The target is a glutamyl-tRNA amidotransferase from unclassified Candidatus Saccharibacteria.

Target sequence: MDIEQRIDTDLKSAMLAGDKDKAETLRGLKSALHNAAIAQSAQETGLSDDQTQKILASEAKKRTEAAELYQKAGELDRADKELAEKAAIEVYLPAQMSDEELSRLIDKHISALNASAMADMGKVIGAVKAEAGAAADGATVARLVKEKLQ

Starting minibinder sequence: SDEELVRRIEELFRELEALASRPSLDKAEVIAFLARVDEVIELVEKARIPKGRKRAFYSRVQELLDRAIALVQ

Predicted complex (target, then binder):
């Protein structure tokens, strides 16, 4: 069952269970996927699972960024809501790599590419993202690669 | 015919509007709502009507779905 079908099924289930917050989150994901399909001229063909995962990862990142802003402003209830929405999105993404797992993957590619300087950062990031796919956040990868090559 | 499909679509929208105008939706009403949404989508896909008109029907479905979610108990 593809990711969009899973979201549809879960939306109906959330509505039947009276879970308003989950239904609203899943409905928002369907809207984001619809808008992305328009932007990519894929309304007739549909989005691939890879394209869908990239969009969902971007939506999850937006929730992380919003939660960080709310935490800084002392709006902890709003931050918690954003993180709950992020968690609901991540159900449809592959299991996220821990910082330790990602660090090991980054070390592997640094070694394989003989990377030693900040000028090598782009090729290391590119190789890591190619292997990890949607299991790693691009901002986290970039941060960790930078830390290792400094 | 496509005219019959469109008449059924409009009838289903009237039923969806009626459900979405209630103060809340119980489980039986949610089941009825979702079944009608599924039927609208099926009929719009079958109908040989301009793509712009199909998009308008899909947009109405999305708006009604948003309203119904707010009414779920």
């Amino acid at each position: 069952m593809d990711i969009e079908q899973r979201i549809d099924t879960d939306l109906k289930s959330a509505m039947l269970a009276g879970d308003k917050d989950k239904a609203e989150t899943l409905r928002g994901l369907k809207s984001a996927l619809h808008n992305a399909a328009i932007a990519q001229s894929a309304q007739e063909t549909g989005l691939s699972d890879d394209q869908t995962q990239k969009i969902l990862a971007s939506e999850a990142k937006k929730r992380t960024e919003a939660a960080e802003l709310y935490q800084k402003a002392g709006e902890l209830d709003r931050a918690d809501k954003e993180l709950a929405e992020k968690a609901a999105i991540e159900v449809y993404l592959p299991a996220q790599m821990s910082d330790e797992e990602l660090s090991r993957l980054i070390d592997k590619h640094i070694s394989a590419l003989n990377a030693s300087a900040m000028a090598d950062m782009g090729k290391v990031i590119g190789a890591v993202k190619a292997e990890a796919g949607a299991a790693a956040d691009g901002a986290t990868v970039a941060r960790l690669v930078k830390e290792k090559l400094q | 015919s496509d005219e019959e499909l469109v008449r059924r679509i409009e009838e289903l929208f009237r039923e969806l509007e009626a459900l979405a105008s209630r103060p809340s939706l119980d489980k039986a009403e949610v089941i009825a709502f979702l079944a009608r949404v599924d039927e609208v989508i099926e009929l719009v896909e079958k109908a040989r009507i301009p793509k712009g008109r199909k998009r308008a029907f899909y947009s109405r479905v999305q708006e009604l779905l948003d309203r119904a979610i707010a009414l779920v108990q």

All structures and binding outcomes here come from computation, not measurement.

## Design 1

The binder swaps are D66S+I69T+V72A. In the starting design, the initial reference, helix 3 residue D66 forms a salt bridge with target R27, and I69 packs against target M15, A23, E24 and R27. Loop residue V72 touches target M15 and G18.

The calculation strongly disfavors the combination and finds no reliable pose. Losing a charge pair and nonpolar bulk together probably weakens this patch.

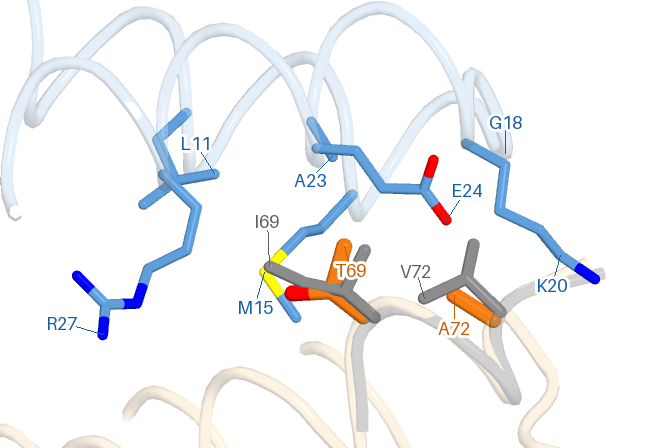
I69T+V72A overlaid on the reference pose near target M15, A23 and R27, with old side chains gray, new ones orange and target residues blue. Dashes in these pictures mark polar contacts in a single prediction; the description keeps to bonds found in a majority of the models.

## Design 2

In A68M+V72W, helix 3 residue A68 only grazes target M15, while V72 rests on target M15 and G18.

This pair is predicted to be very damaging, with no dependable placement. Two larger side chains may crowd the surface around target M15.

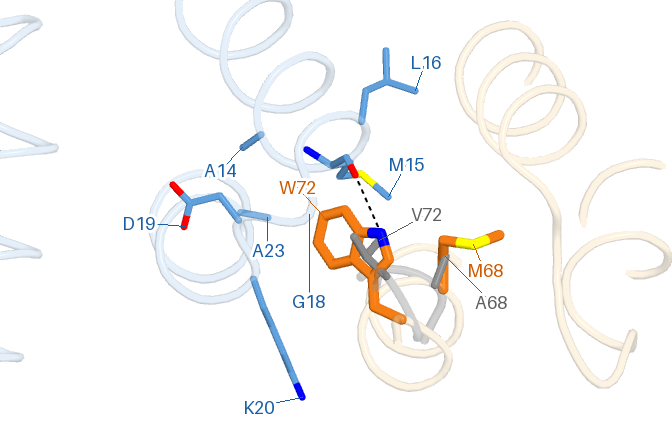
V72W+A68M beside target M15, G18 and K20.

## Design 3

D38E+Q62P+I69V alters D38, which pairs with target K12 from helix 2, and Q62, which hydrogen-bonds to target R27 from helix 3. It also trims I69 over target M15 and A23.

The design comes out far behind in the prediction, and its pose is uncertain. Proline lacks the backbone NH a helix needs, making Q62P a plausible but unisolated cause.

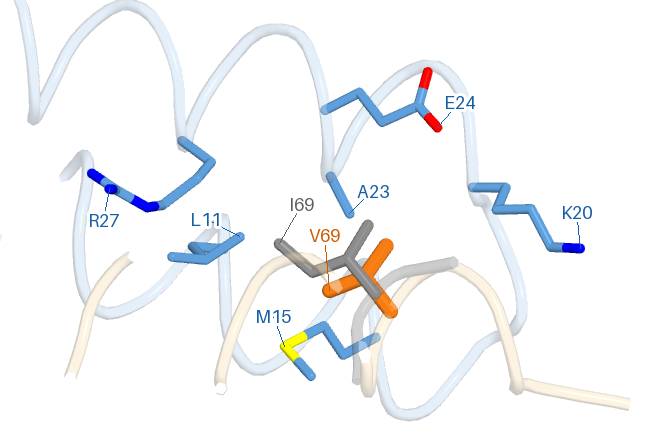
I69V overlaid on the reference pose near target M15, A23, E24 and R27.

## Design 4

Q62W+L65E changes two helix 3 residues. Q62 hydrogen-bonds to target R27, and L65 packs against target M15 and R27.

The calculation favors the pair, and it becomes the reference. W62 lies against target R27 and H34, while E65 still packs on R27 and forms salt bridges with target R27 and K30. A broad ring and a carboxylate both plausibly suit this basic patch, though their contributions cannot be separated.

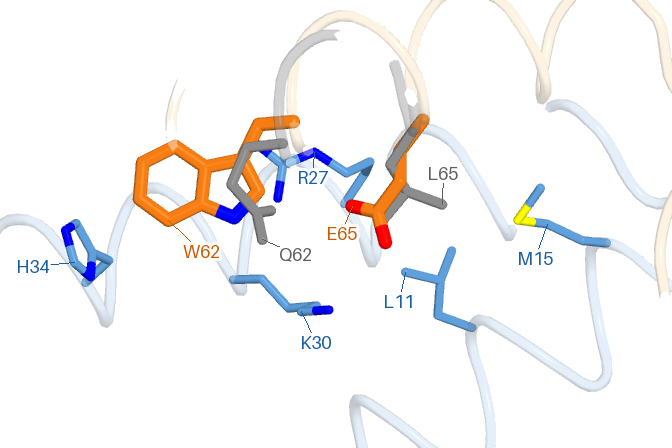
L65E+Q62W with target M15, R27, K30 and H34.

## Design 5

The swaps are F33M+L34Q+Q73Y. On helix 2, F33 brushes target M15, and L34 packs against target K12, M15 and L16. Terminal Q73 lightly touches target G18.

A large reduction in affinity is expected, and no trustworthy pose emerges. Glutamine may lose leucine's packing without finding a polar partner, and replacing F33 could disturb the binder's fold.

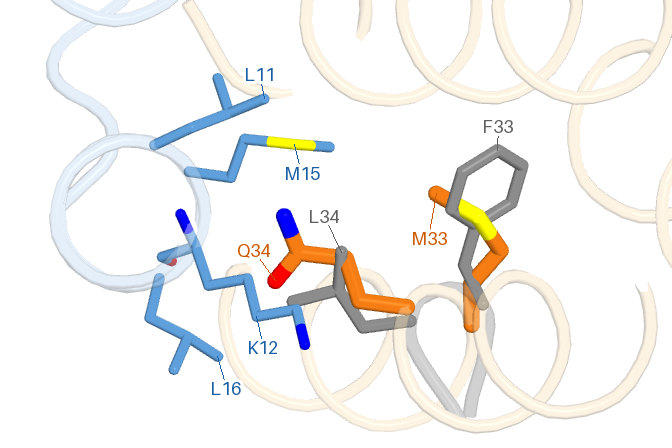
L34Q+F33M overlaid on the reference pose near target K12, M15 and L16.

## Design 6

K27M+D66V replaces binder K27, in slight contact with target L16 from helix 2, and D66, a salt-bridge partner of target R27.

The swaps are predicted to be very harmful, leaving the binding mode unresolved. Valine cannot pair with arginine and is a mediocre helix former, so D66V is the likelier cause.

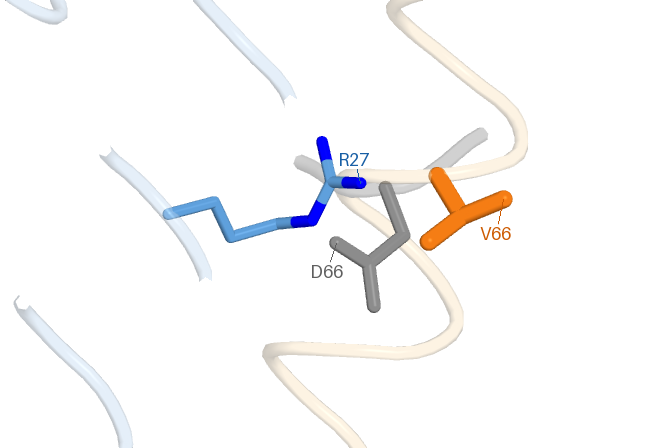
D66V next to target R27.

## Design 7

In V30L+I69S+V72A, helix 2 residue V30 sits on target M15 and L16. I69 covers target M15, A23, E24 and R27, and V72 meets target M15, G18 and K20.

The prediction puts this design far behind. L30 keeps valine's partners and S69 hydrogen-bonds to target R27, but A72 has no stable contact. The pose shifts, separating binder I31 from target L16, E65 from its salt bridge with target R27, and A70 from its backbone hydrogen bond with target K20. A new hydrogen bond apparently cannot replace the lost packing.

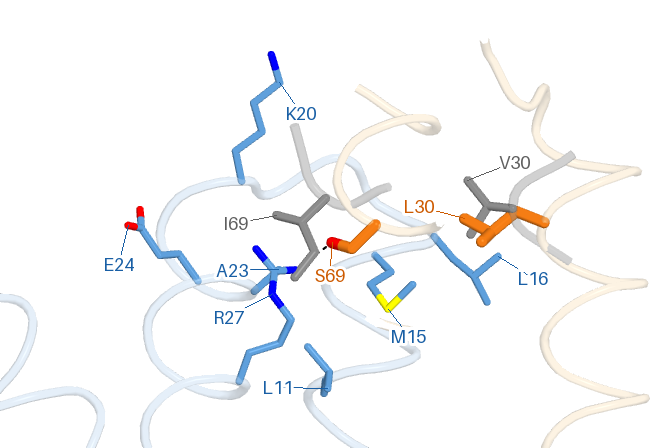
I69S+V30L with target M15, L16, A23 and R27.

## Design 8

L34F+E65Q+A70P changes L34, against target K12, M15 and L16, and E65, paired with target R27 and K30. It also replaces helix 3 residue A70, whose backbone hydrogen-bonds to target K20.

The calculation disfavors this set. F34 retains target K12 and M15 but loses L16, Q65 only skims target K30, and P70 makes no lasting contact. Every position gives something up, so the cost may be shared.

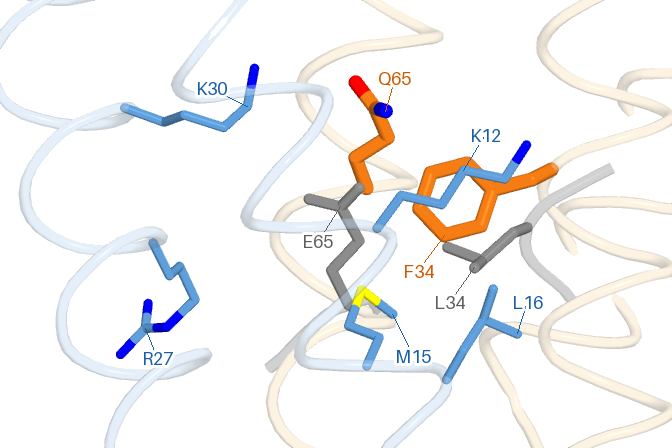
L34F+E65Q near target K12, M15, R27 and K30.

## Design 9

E65W+A68R+A70G replaces E65, which bridges target R27 and K30, A68 at the edge of target M15, and A70 beside target K20.

These swaps are expected to reduce affinity sharply, and the model settles on no clear pose. Removing an acid and adding arginine near a basic patch probably hurts, and glycine may loosen the helix.

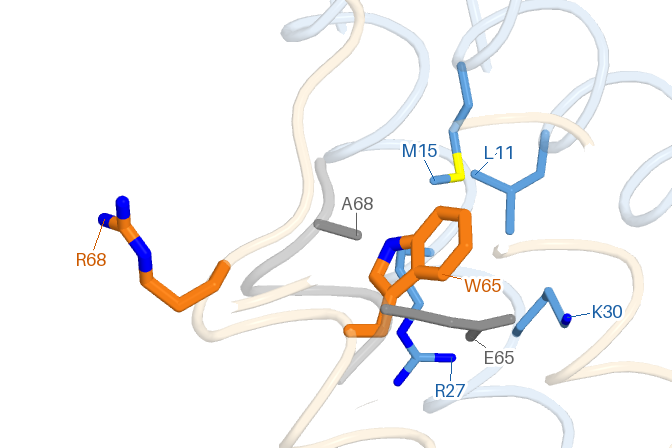
E65W+A68R overlaid on the reference pose near target M15, R27 and K30.

## Design 10

In I31T+E65K+V72A, helix 2 residue I31 touches target L16, E65 pairs with target R27 and K30, and V72 rests on target M15, G18 and K20.

The result is predicted to be highly damaging, without a credible pose. Lysine would face like charges, while the other swaps shrink nonpolar contacts.

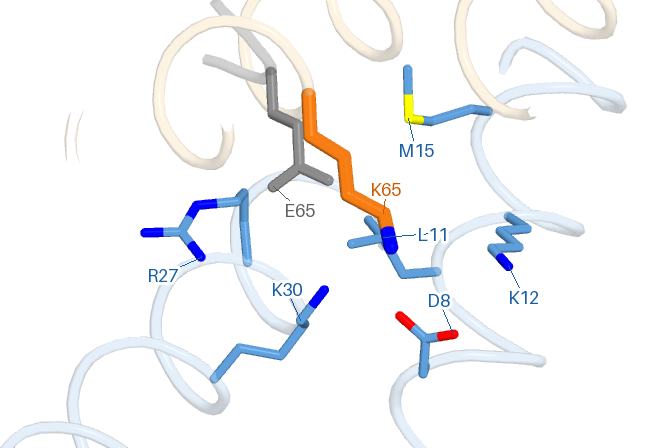
E65K overlaid on the reference pose near target R27 and K30.

## Design 11

R55F+E65I+I69G lies entirely on helix 3. R55 grazes target I38 and Q43, E65 pairs with target R27 and K30, and I69 packs around target M15 and A23.

The design falls far behind in the prediction and cannot be placed with confidence. Glycine presumably leaves a gap where I69 sat, just as the neighboring salt bridges disappear.

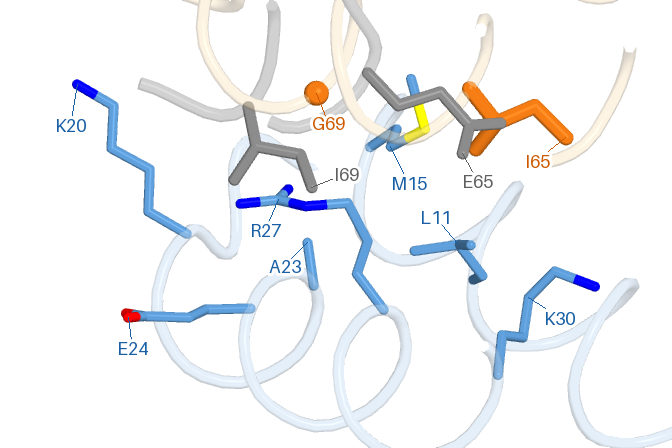
I69G+E65I with target M15, A23, R27 and K30.

## Design 12

K27E+F33A alters two helix 2 residues with only marginal contacts, K27 to target L16 and F33 to target M15.

The calculation strongly disfavors the pair and yields no reliable complex. Such light contacts do not explain this, though F33 may support the binder's own core.

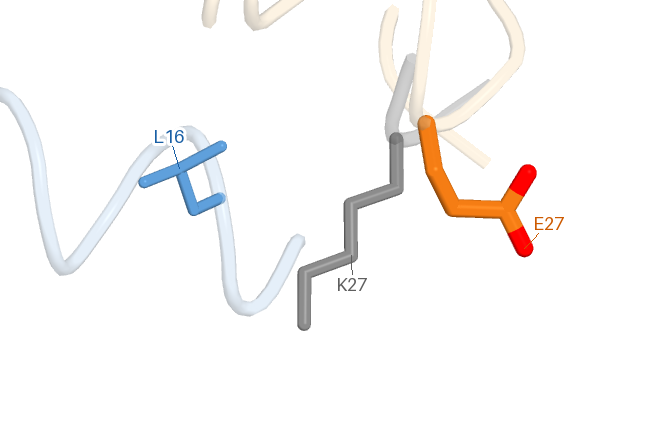
K27E overlaid on the reference pose beside target L16.

## Design 13

E65H+I69K replaces the acid facing target R27 and K30 and the isoleucine lying across target M15, A23, E24 and R27.

Both together are predicted to be very harmful, and the pose is undetermined. Histidine offers no negative charge, and lysine likely fits poorly on a partly nonpolar patch flanked by target K20 and R27.

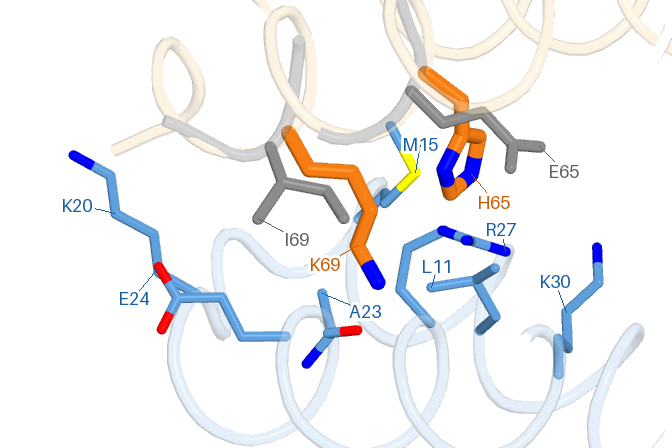
I69K+E65H overlaid on the reference pose near target M15, K20, R27 and K30.

## Design 14

L34H+D38N+E45D runs along helix 2. L34 packs against target K12, M15 and L16, D38 pairs with target K12, and E45 has no persistent contact.

This set is expected to enhance affinity greatly and becomes the reference. Binder H34 hydrogen-bonds to target D8, including its backbone, and packs on target K12. N38 hydrogen-bonds to target D8 and K30, while D45 hydrogen-bonds to target H34 and touches target Q43.

Binder K27, I31 and I41 gain packing on target L16, K12 and H34, respectively, although E65 loses its salt bridge to target R27. The gain probably reflects a hydrogen-bond network spread along the helix, with no single swap isolated.

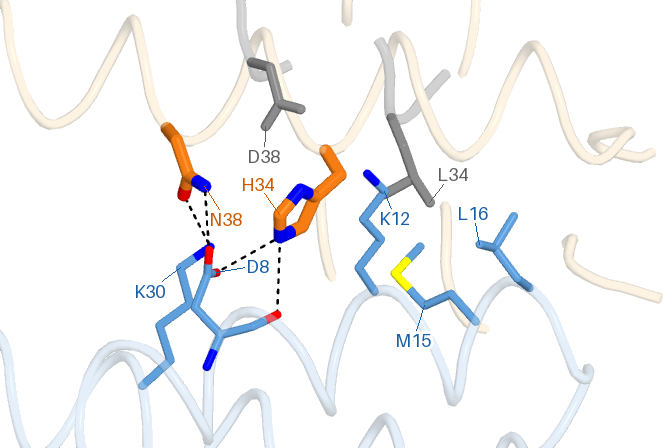
L34H+D38N with target D8, K12 and K30.

## Design 15

In I31F+D45N, I31 packs against target K12 and L16, while D45 hydrogen-bonds to target H34 and touches target Q43.

The pair comes out behind in the prediction. F31 keeps the same partners, but N45 trades target H34 for the backbone of target Q43. Binder K51 and R55 gain contact with target I38, while N38 loses its bond to target K30. The new contacts seemingly fail to offset the disrupted network.

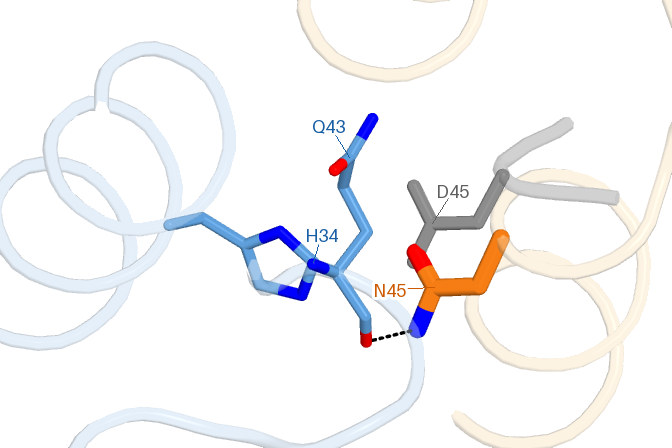
D45N between target H34 and Q43.

## Design 16

V37L+N38T+E65L changes helix 2 residue V37, which brushes target K30, and N38, which hydrogen-bonds to target D8 and K30. E65 packs on target R27 and pairs with target K30.

The calculation heavily disfavors these swaps, giving no convincing pose. Target K30 may lose both polar partners, since leucine is uncharged and threonine has less reach than asparagine.

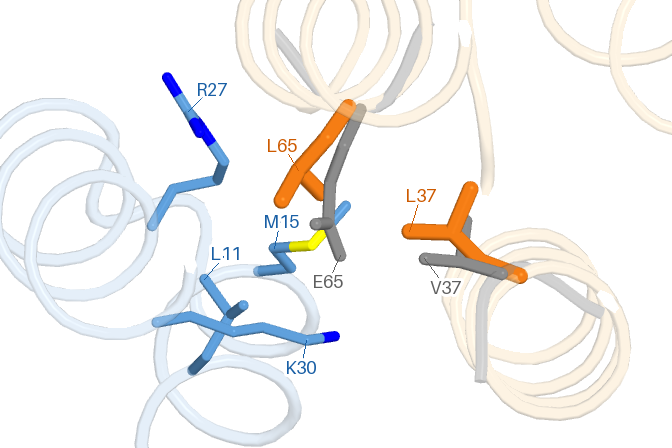
E65L+V37L overlaid on the reference pose near target R27 and K30.

## Design 17

In I31A+N38D+W62T, I31 lies on target K12 and L16, and N38 bonds to target D8 and K30. W62 spans target R27, K30, S31 and H34.

Affinity is expected to drop steeply, and no pose is well supported. Both truncations remove packing surface. Aspartate served at position 38 earlier, but in this arrangement it may repel target D8.

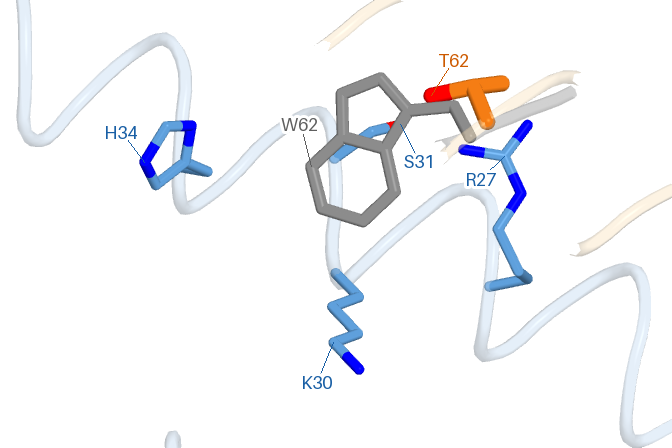
W62T overlaid on the reference pose near target R27, K30, S31 and H34.

## Design 18

W62D+E65L replaces the ring spanning target R27, K30, S31 and H34, and the acid paired with target K30.

The combination is predicted to be severely damaging, with no dependable pose. Leucine was workable at position 65 in the start, which suggests that lost ring packing contributes and that an acid at 62 cannot compensate.

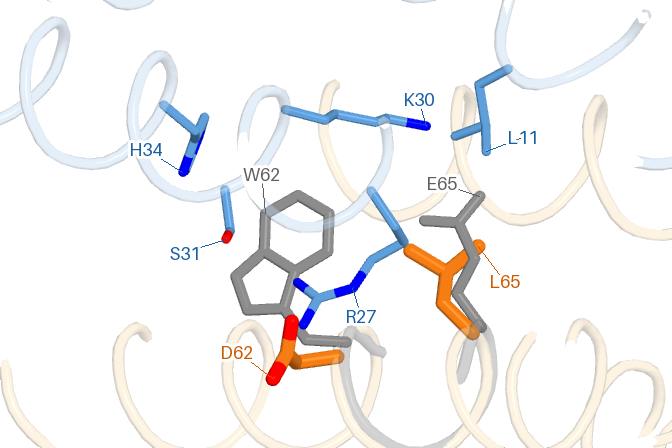
W62D+E65L overlaid on the reference pose near target R27, K30 and H34.

## What the target wants

Design 14 is the best overall, carrying L34H+D38N+E45D+Q62W+L65E. It comes out far ahead of the start in the prediction, with a confidently modelled interface.

Final sequence: SDEELVRRIEELFRELEALASRPSLDKAEVIAFHARVNEVIELVDKARIPKGRKRAFYSRVWELEDRAIALVQ

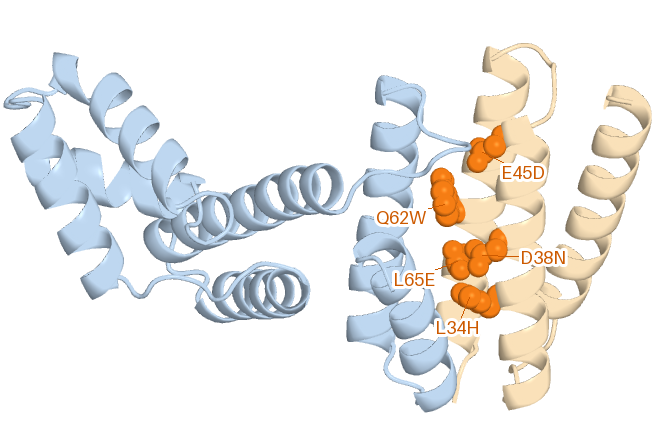
The final complex, with the target pale blue, the binder pale orange and side chains that differ from the start as orange spheres.

The predictions favor nonpolar cover around target M15 and L16, supplied by binder V30, I31, I69 and V72. At the basic patch around target R27 and K30, they favor a broad aromatic at binder position 62 and acids at 65 and 66.

On helix 2, they favor matched hydrogen bonding: binder H34 and N38 toward target D8, and D45 toward target H34. Binder I41 and Y58 add packing on that target histidine.

Because swaps always came in groups, individual preferences remain inferences. The predictions argue against shrinking binder W62, I69 or V72, crowding positions 68 and 72, and removing the acids or placing positive charge near target R27 and K30. They also disfavor designs that put proline or glycine in helix 3 or replace the lightly contacting binder K27 and F33.